Reshaping a nanobody against a DUF3052 protein

One threonine stands out at this site on a DUF3052 domain-containing protein from Sphingomonas. It sits on a strand beside a helix, and all three binding loops (CDRs) of the starting nanobody touch it. The structures and outcomes described here are all computed, and none has been checked by experiment.

Target sequence: MAADHILAEQLGLKPGIRCWFHNLPEALRARIDADALGIEEQPTATDGLQCAVLCASDSDALRRELTALAPLMATKGIVWILLPVSGGTAELERMDHLAAPVNLVIADTCGFDENWSGTKLIGR

Starting nanobody: DVQLVESGGGLVQPGGSLRLSCAASESINFDSQLAWYRQGPGEQRELVAVILTGGLTIYADSVKGRFTISRDNAKNMVYLLMSNLRPEDTAVYYCNRFFSSPWGQGTQVTVSS

Computed backbone of the complex, before any changes:
Amino acid sequence: MAADHILAEQLGLKPGIRCWFHNLPEALRARIDADALGIEEQPTATDGLQCAVLCASDSDALRRELTALAPLMATKGIVWILLPVSGGTAELERMDHLAAPVNLVIADTCGFDENWSGTKLIGR
Amino acid sequence: DVQLVESGGGLVQPGGSLRLSCAASESINFDSQLAWYRQGPGEQRELVAVILTGGLTIYADSVKGRFTISRDNAKNMVYLLMSNLRPEDTAVYYCNRFFSSPWGQGTQVTVSS
Repeated sequence: MAADHILAEQLGLKPGIRCWFHNLPEALRARIDADALGIEEQPTATDGLQCAVLCASDSDALRRELTALAPLMATKGIVWILLPVSGGTAELERMDHLAAPVNLVIADTCGFDENWSGTKLIGR
Repeated sequence: DVQLVESGGGLVQPGGSLRLSCAASESINFDSQLAWYRQGPGEQRELVAVILTGGLTIYADSVKGRFTISRDNAKNMVYLLMSNLRPEDTAVYYCNRFFSSPWGQGTQVTVSS
């Protein structure tokens, strides 16, 4: 209950890393306890982020968020984009189009629960 | 260097069923996402189904409820069970790891009277 080791491992949350979480669904956000995990959670996106996890309401919002976020990421920083499973394969295919303009590539896709999956983006 | 070989395609009547198979040359024992794609005549290749490491499956709207992706890690196999086939499902079907560049030869599925 204090920390969710499975979700933290899936996301790559390790003690000491600088993290930012944005617009996460409550079911996933409730499973992340920054103090218990020992992560340096940032209240806003700041320079040198090592892990960012975000959800956006639509493709235009997501594109804007990634454009603003990408230059703030640390070398080898990881960006997770949360996608609803109900959105089907169309959501997955759009990630290639959204990642390329900001020099990010898809490195992995992971299921977190019955409602949410995530796409892992890393620097080219 | 894992190779993926598709099989199981053929000619089938509308409403019919087929099971496609994808054989891996060696054990898929790392965190791989496995997917089926298809490319119809004059069309771009599209993602049809994906099975994630946790076993969660995601489908294209056009095949949801009719197609089922599954994997058997003991046999190094990925399957696509296709039911209630329609002429629009006519395509070359490819199996691949998500993020993999090389495509196999695929297996042809033709749905026609």

Residues are numbered sequentially along each chain, not by an antibody scheme. That threonine is target Thr109, met by binder Gln33 in CDR1, Leu52 in CDR2 and Phe98 in CDR3. Binder Leu47 and Ile58 lie against the helix. Every replacement is in the binder, and each mutant is built on the running best, initially this starting design.

The first mutant has glutamate in place of Asp31 in CDR1 and phenylalanine in place of Ile58 in CDR2. Asp31 only grazes target Asp108, while Ile58 rests against target Gly88, Thr89 and Leu92. The pair is predicted to be severely damaging, and no reliable bound arrangement emerges. The ring may be too bulky for this spot, though neither replacement is tested alone.

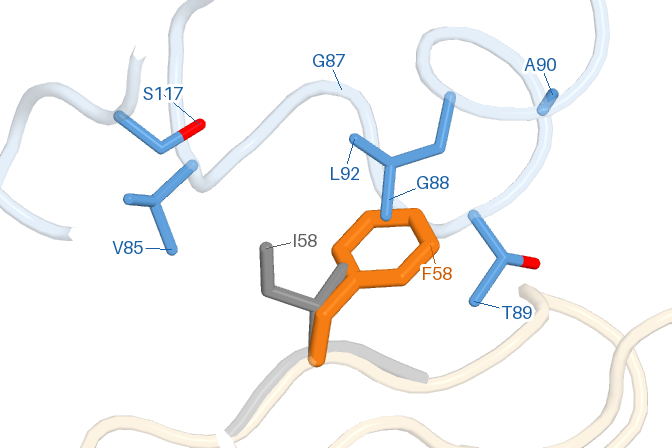
Phenylalanine in place of Ile58, overlaid on the earlier pose, with the old side chain gray, the new one orange and target residues including Gly88, Thr89 and Leu92 blue. Each close-up shows one of several predicted models, with close polar atoms joined by dashes; the text goes by what most predictions agree on, which may be fewer bonds.

Threonine in place of Ile58, on its own, alters the same contact with target Gly88, Thr89 and Leu92. Predicted affinity is much lower, and the nanobody cannot be placed with confidence. Threonine branches like isoleucine but is smaller and carries a hydroxyl, suggesting that this patch needs a fuller nonpolar surface.

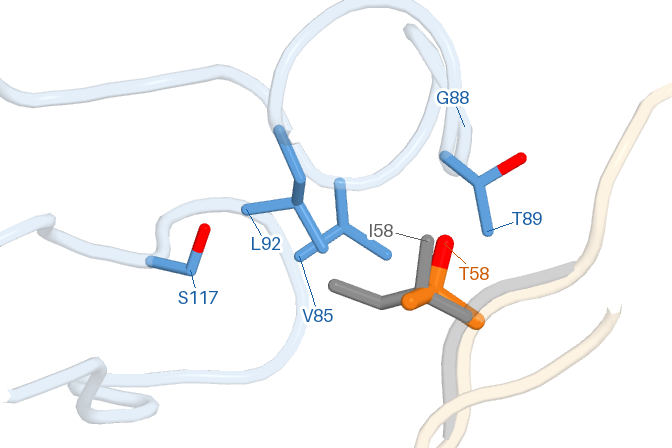
Threonine in place of Ile58, overlaid on the earlier pose near target Val85, Thr89 and Leu92.

Next come methionine in place of Thr57 in CDR2, which brushes target Val85, and threonine in place of Phe99 in CDR3, which leans on target Ile106. The mutant is predicted to be tolerated, but is not kept. Met57 finds no lasting partner, and Thr99 only skims target Ile106 and Ala107. Binder Leu52 gains contact with target Cys110, and binder Thr53 a backbone hydrogen bond to target Gly111, perhaps offsetting the lost ring.

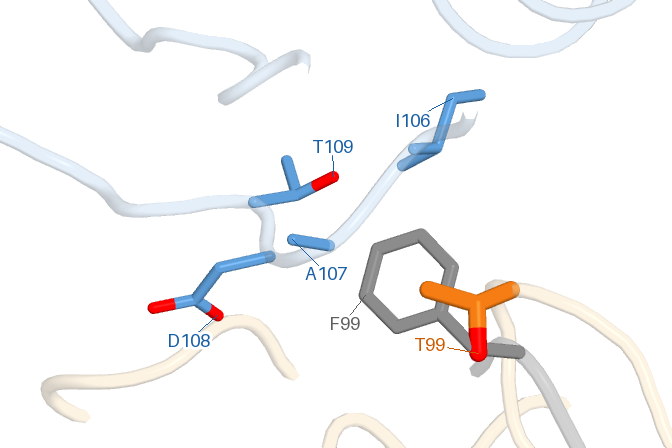
Threonine in place of Phe99, beside target Ile106 through Thr109.

Asparagine in place of Gln33 is paired with valine in place of Ile58. Gln33 hydrogen-bonds to target Asp108 and the Thr109 backbone, while Ile58 meets the helix. Predicted affinity is lower, with no dependable pose. Both side chains lose a carbon, so either could be falling short of its partners.

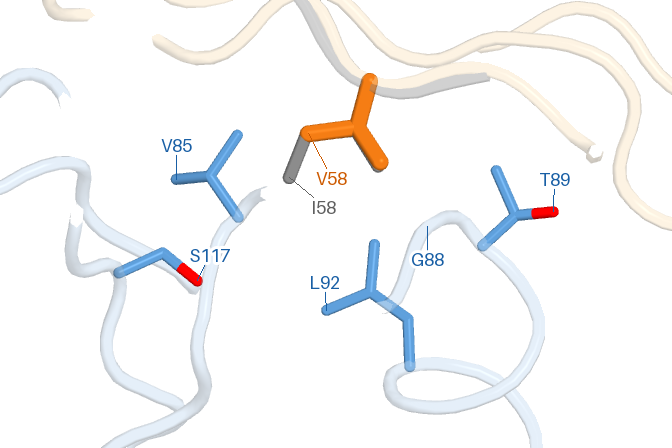
Valine in place of Ile58, overlaid on the earlier pose near target Gly88, Thr89 and Leu92.

Valine in place of Ile58 returns with asparagine in place of Leu56, a CDR2 neighbor that rests on target Val85. This is predicted to be damaging, and the binding geometry is uncertain. Both replacements remove nonpolar surface facing the helix, a plausible cause.

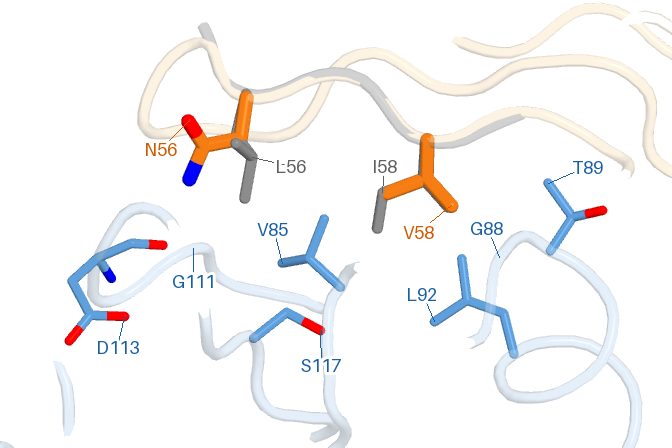
Valine in place of Ile58 and asparagine in place of Leu56, overlaid on the earlier pose near target Val85, Leu92 and Asp113.

Another mutant has threonine in place of Ile58 and serine in place of Phe99, changing contacts with the target's helix and Ile106, respectively. Predicted affinity falls, and no convincing complex forms. The threonine, harmful by itself, could account for the loss.

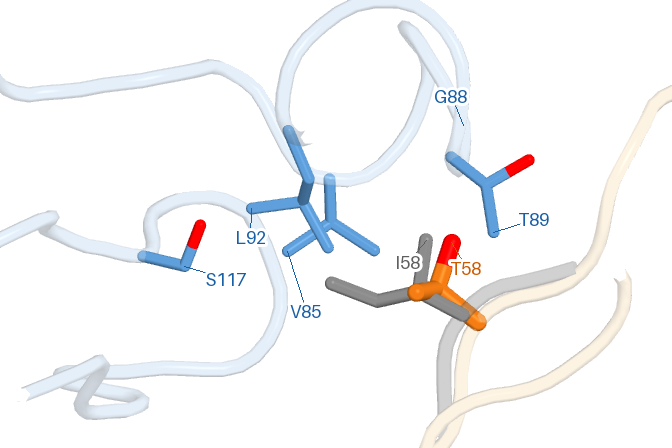
Threonine in place of Ile58, overlaid on the earlier pose beside target Gly88, Thr89 and Leu92.

Isoleucine in place of Phe99 exchanges the ring on target Ile106 for a branched hydrocarbon. It is predicted to be tolerated, leaving the running best unchanged. Ile99 touches both Ile106 and Asp108 of the target, so an aromatic ring seems unnecessary here.

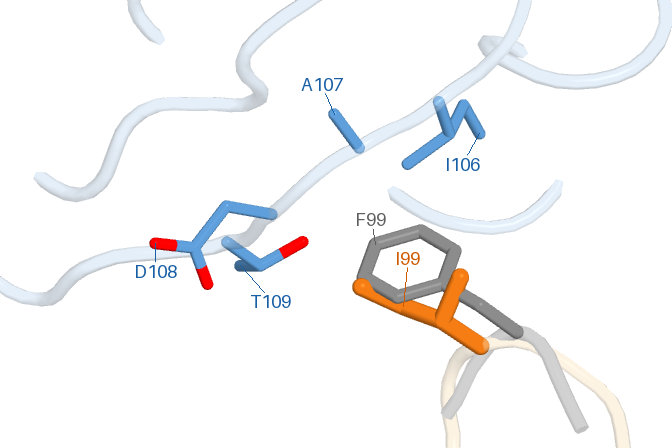
Isoleucine in place of Phe99, beside target Ile106 and Asp108.

Glutamine in place of Leu52, which lies against target Thr109, accompanies threonine in place of Ile58 at the helix. Predicted affinity is far lower, without a trustworthy pose. Two nonpolar contacts turn polar, but the threonine alone does comparable harm, so the glutamine's share is unknown.

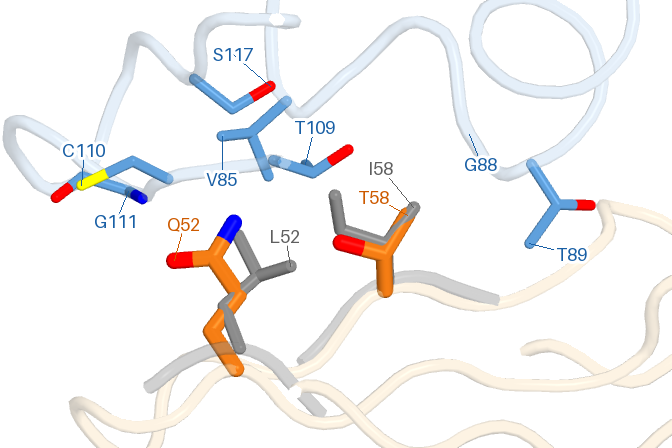
Threonine in place of Ile58 and glutamine in place of Leu52, overlaid on the earlier pose near target Thr89 and Thr109.

Within CDR1, glycine in place of Phe30 joins asparagine in place of Gln33. Phe30 has no stable target contact, whereas Gln33 bonds to target Asp108 and the Thr109 backbone. The pair is predicted to be advantageous and becomes the running best. Gly30 stays out of the interface and Asn33 keeps only the backbone bond, so the contacts do not explain the gain. The result does cast more suspicion on Val58 in the earlier mutant that contained Asn33.

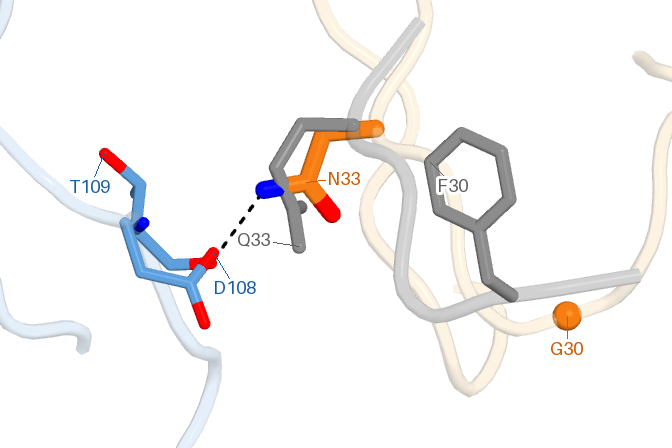
Asparagine in place of Gln33 and glycine in place of Phe30, with target Asp108 and Thr109.

In CDR2, asparagine in place of Gly55 comes with valine in place of Leu56. Gly55 has no regular partner, and Leu56 touches target Val85. Predicted affinity is higher, and both replacements carry forward. Asn55 makes no steady contact, but Val56 now lies against target Gly111 and Asp113. Binder Leu52 also reaches that glycine, binder Thr53 bonds to its backbone, and binder Ile58 picks up target Val85. The loop appears to settle more closely along the strand, though neither replacement can take sole credit.

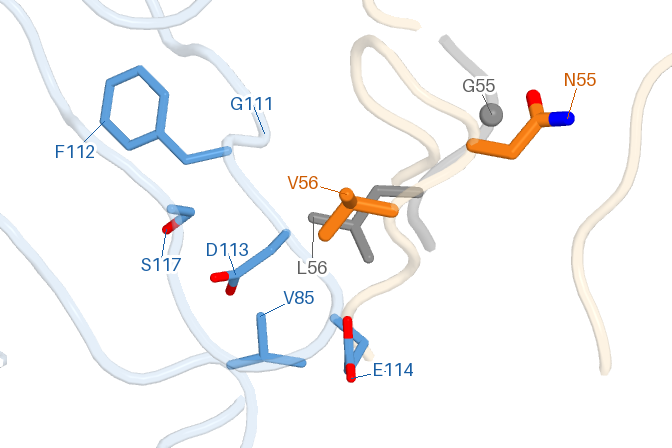
Valine in place of Leu56 and asparagine in place of Gly55, with target Val85, Gly111 and Asp113.

Arginine in place of Phe99 puts a long, positively charged side chain where the ring meets target Ile106. It is predicted to be advantageous and joins the running best. Arg99 retains that contact, forms a salt bridge with target Asp96, and hydrogen-bonds to target Thr109 and the Leu92 backbone. Its hydrocarbon stem probably stands in for the ring, while its tip links helix and strand in a way isoleucine and threonine cannot.

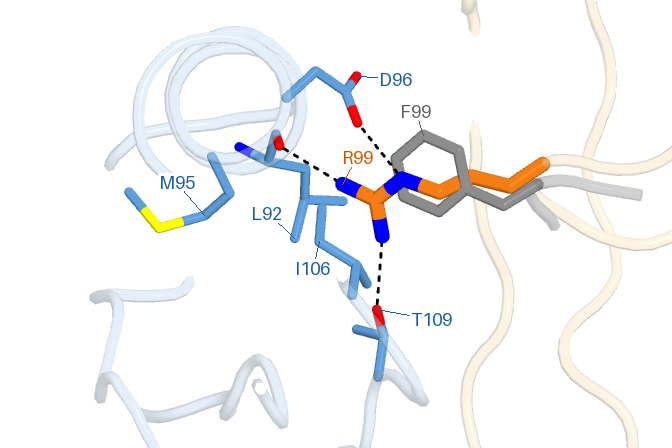
Arginine in place of Phe99, among target Leu92, Asp96, Ile106 and Thr109.

The next mutant carries asparagine in place of Gly54, a CDR2 residue without a steady partner, and lysine in place of Thr57, which grazes target Val85. Predicted affinity is about the same, and neither is kept. Asn54 hydrogen-bonds to the backbone of target Gly111, while Lys57 stays at the fringe.

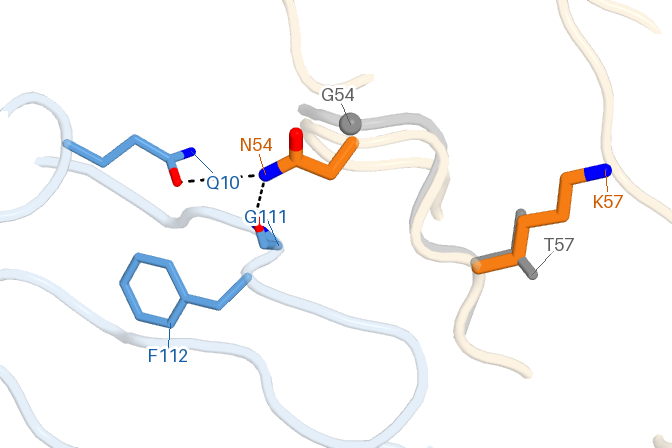
Asparagine in place of Gly54 and lysine in place of Thr57, with target Gln10, Gly111 and Phe112.

Asparagine in place of the unengaged Gly54 then appears alone. It is predicted to be tolerated, and the running best stands. The bond to target Gly111 recurs, and binder Thr53 adds one to target Gln10. Such bonds may only repay the cost of stripping water from the polar groups.

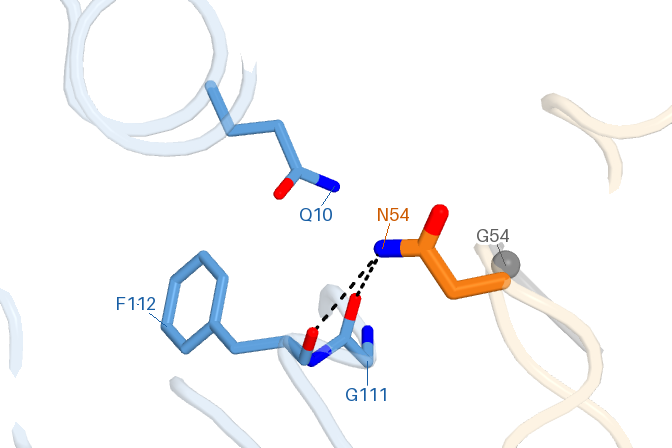
Asparagine in place of Gly54, near target Gln10, Gly111 and Phe112.

Phenylalanine in place of Leu52 enlarges a side chain that now spans target Thr109, Cys110 and Gly111. The replacement is predicted to be highly damaging. The nanobody shifts, bringing Phe52 against target Leu92 and Ile106 through Thr109. Binder Asn33 moves its backbone partner from target Thr109 to Ala107, and binder Thr53 and Val56 lose target Gly111. The ring probably cannot fit leucine's space, so its new contacts come at its neighbors' expense.

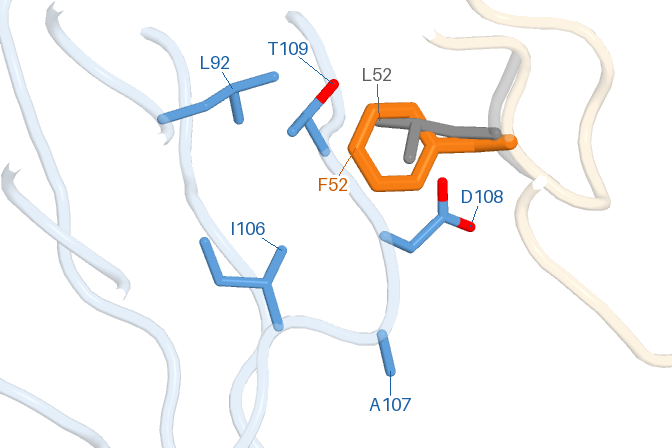
Phenylalanine in place of Leu52, with the old binder overlaid on the new pose near target Leu92 and Ile106 through Thr109.

Serine in place of Asn29 in CDR1 is combined with asparagine in place of Gly54, neither original residue having a lasting target contact. Predicted affinity holds level, and the pair is not adopted. Ser29 remains unengaged, and the bonds to target Gly111 and Gln10 reappear without evident benefit.

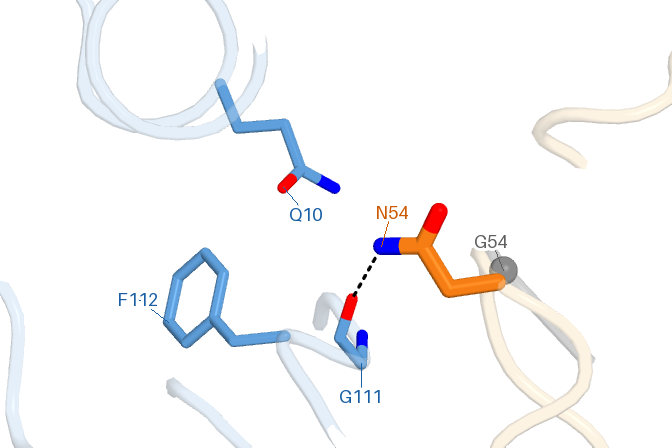
Asparagine in place of Gly54, beside target Gln10, Gly111 and Phe112.

By itself, lysine in place of Thr57 changes a residue that just reaches target Val85. It is predicted to be tolerated and is not carried forward. Lysine makes the same glancing contact, suggesting that this side chain contributes little.

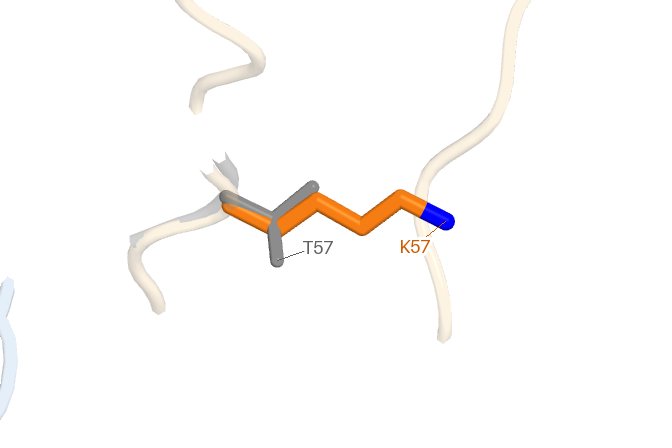
Lysine in place of Thr57, with no target residue near enough to draw.

Asparagine in place of Gly54 now comes with glycine in place of Ser100 in CDR3, both at positions without stable partners. Predicted affinity is essentially unchanged, and the running best stays. Asn54 again bonds to the backbone of target Gly111, while Gly100 finds no partner, consistent with a minor role for both.

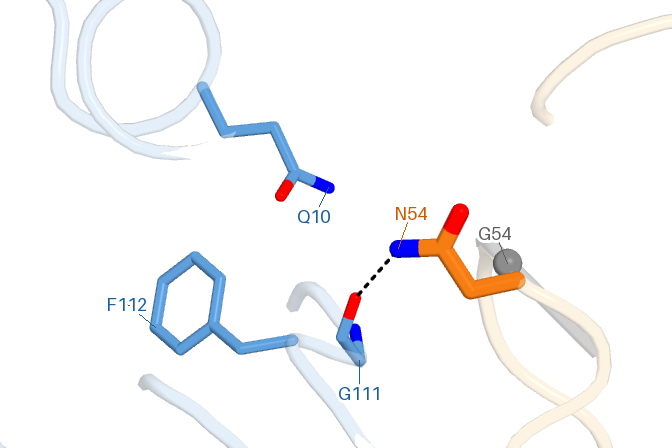
Asparagine in place of Gly54, shown with target Gln10, Gly111 and Phe112.

Leucine in place of Asn33 and tyrosine in place of Leu52 change the residue bonded to the backbone of target Thr109 and the one covering target Thr109 through Gly111. Predicted affinity is far lower. In a shifted pose, Leu33 scarcely reaches the target and Tyr52 sits on target Asp108 and Thr109. Binder Phe98 and Arg99 press against target Asp96, but binder Thr53 and Val56 lose their hold on the strand. This echoes phenylalanine at position 52, although losing the asparagine's amide may also matter.

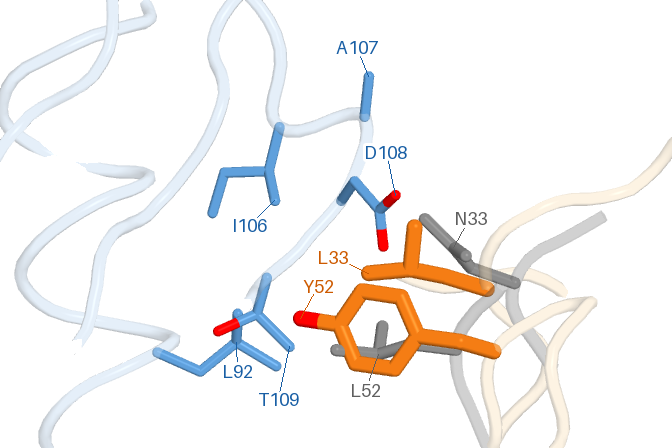
Tyrosine in place of Leu52 and leucine in place of Asn33, with the old binder overlaid on the new pose near target Leu92 and Ile106 through Thr109.

Serine in place of Leu52 and threonine in place of Ile58 alter the contacts with target Thr109 through Gly111 and with target Val85, Gly88, Thr89 and Leu92. The mutant is predicted to be very damaging, with no credible bound pose. Small polar side chains probably cover these patches poorly, though the serine's own effect is not isolated.

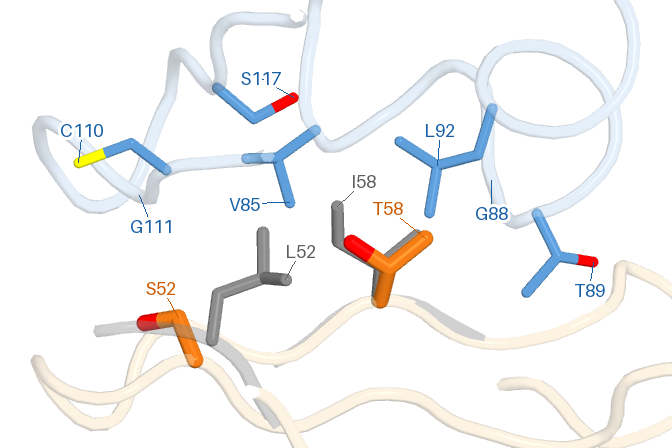
Threonine in place of Ile58 and serine in place of Leu52, overlaid on the earlier pose near target Thr89, Leu92 and Cys110.

The best design overall is therefore the one carrying Gly30, Asn33, Asn55, Val56 and Arg99. Its predicted affinity is much higher than the starting nanobody's, and its interface is modelled with confidence.

Final nanobody: DVQLVESGGGLVQPGGSLRLSCAASESINGDSNLAWYRQGPGEQRELVAVILTGNVTIYADSVKGRFTISRDNAKNMVYLLMSNLRPEDTAVYYCNRFRSSPWGQGTQVTVSS

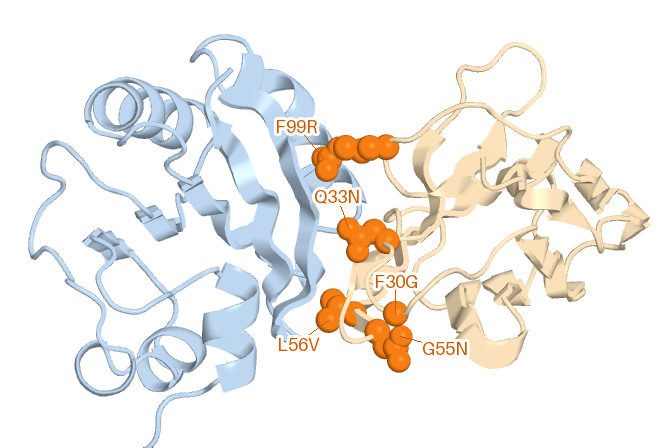
The whole final complex, with the target pale blue, the binder pale orange and the side chains that differ from the start as orange spheres.

Against this target, the predictions favor a binder that holds helix and strand together. On the helix side they favor isoleucine at position 58, supported by binder Leu47 and a backbone bond from binder Tyr59 to target Thr89. On the strand they favor leucine at 52, with binder Asn33 and Thr53 bonding to the target backbone and the compact Val56 alongside. Binder Phe98 spans the two surfaces, as does arginine at 99, which pairs with target Asp96 and is the only replacement predicted to help in isolation. Gly30 with Asn33, and Asn55 with Val56, are supported only as pairs.

The predictions argue against aromatic rings at 52 and against disturbing Ile58, since every mutant that changes it fares worse, with threonine the clearest case. Polar residues at 52 remain untested on their own, and the replacements tried at 29, 54, 57 and 100 bring no predicted gain, even where they add a hydrogen bond.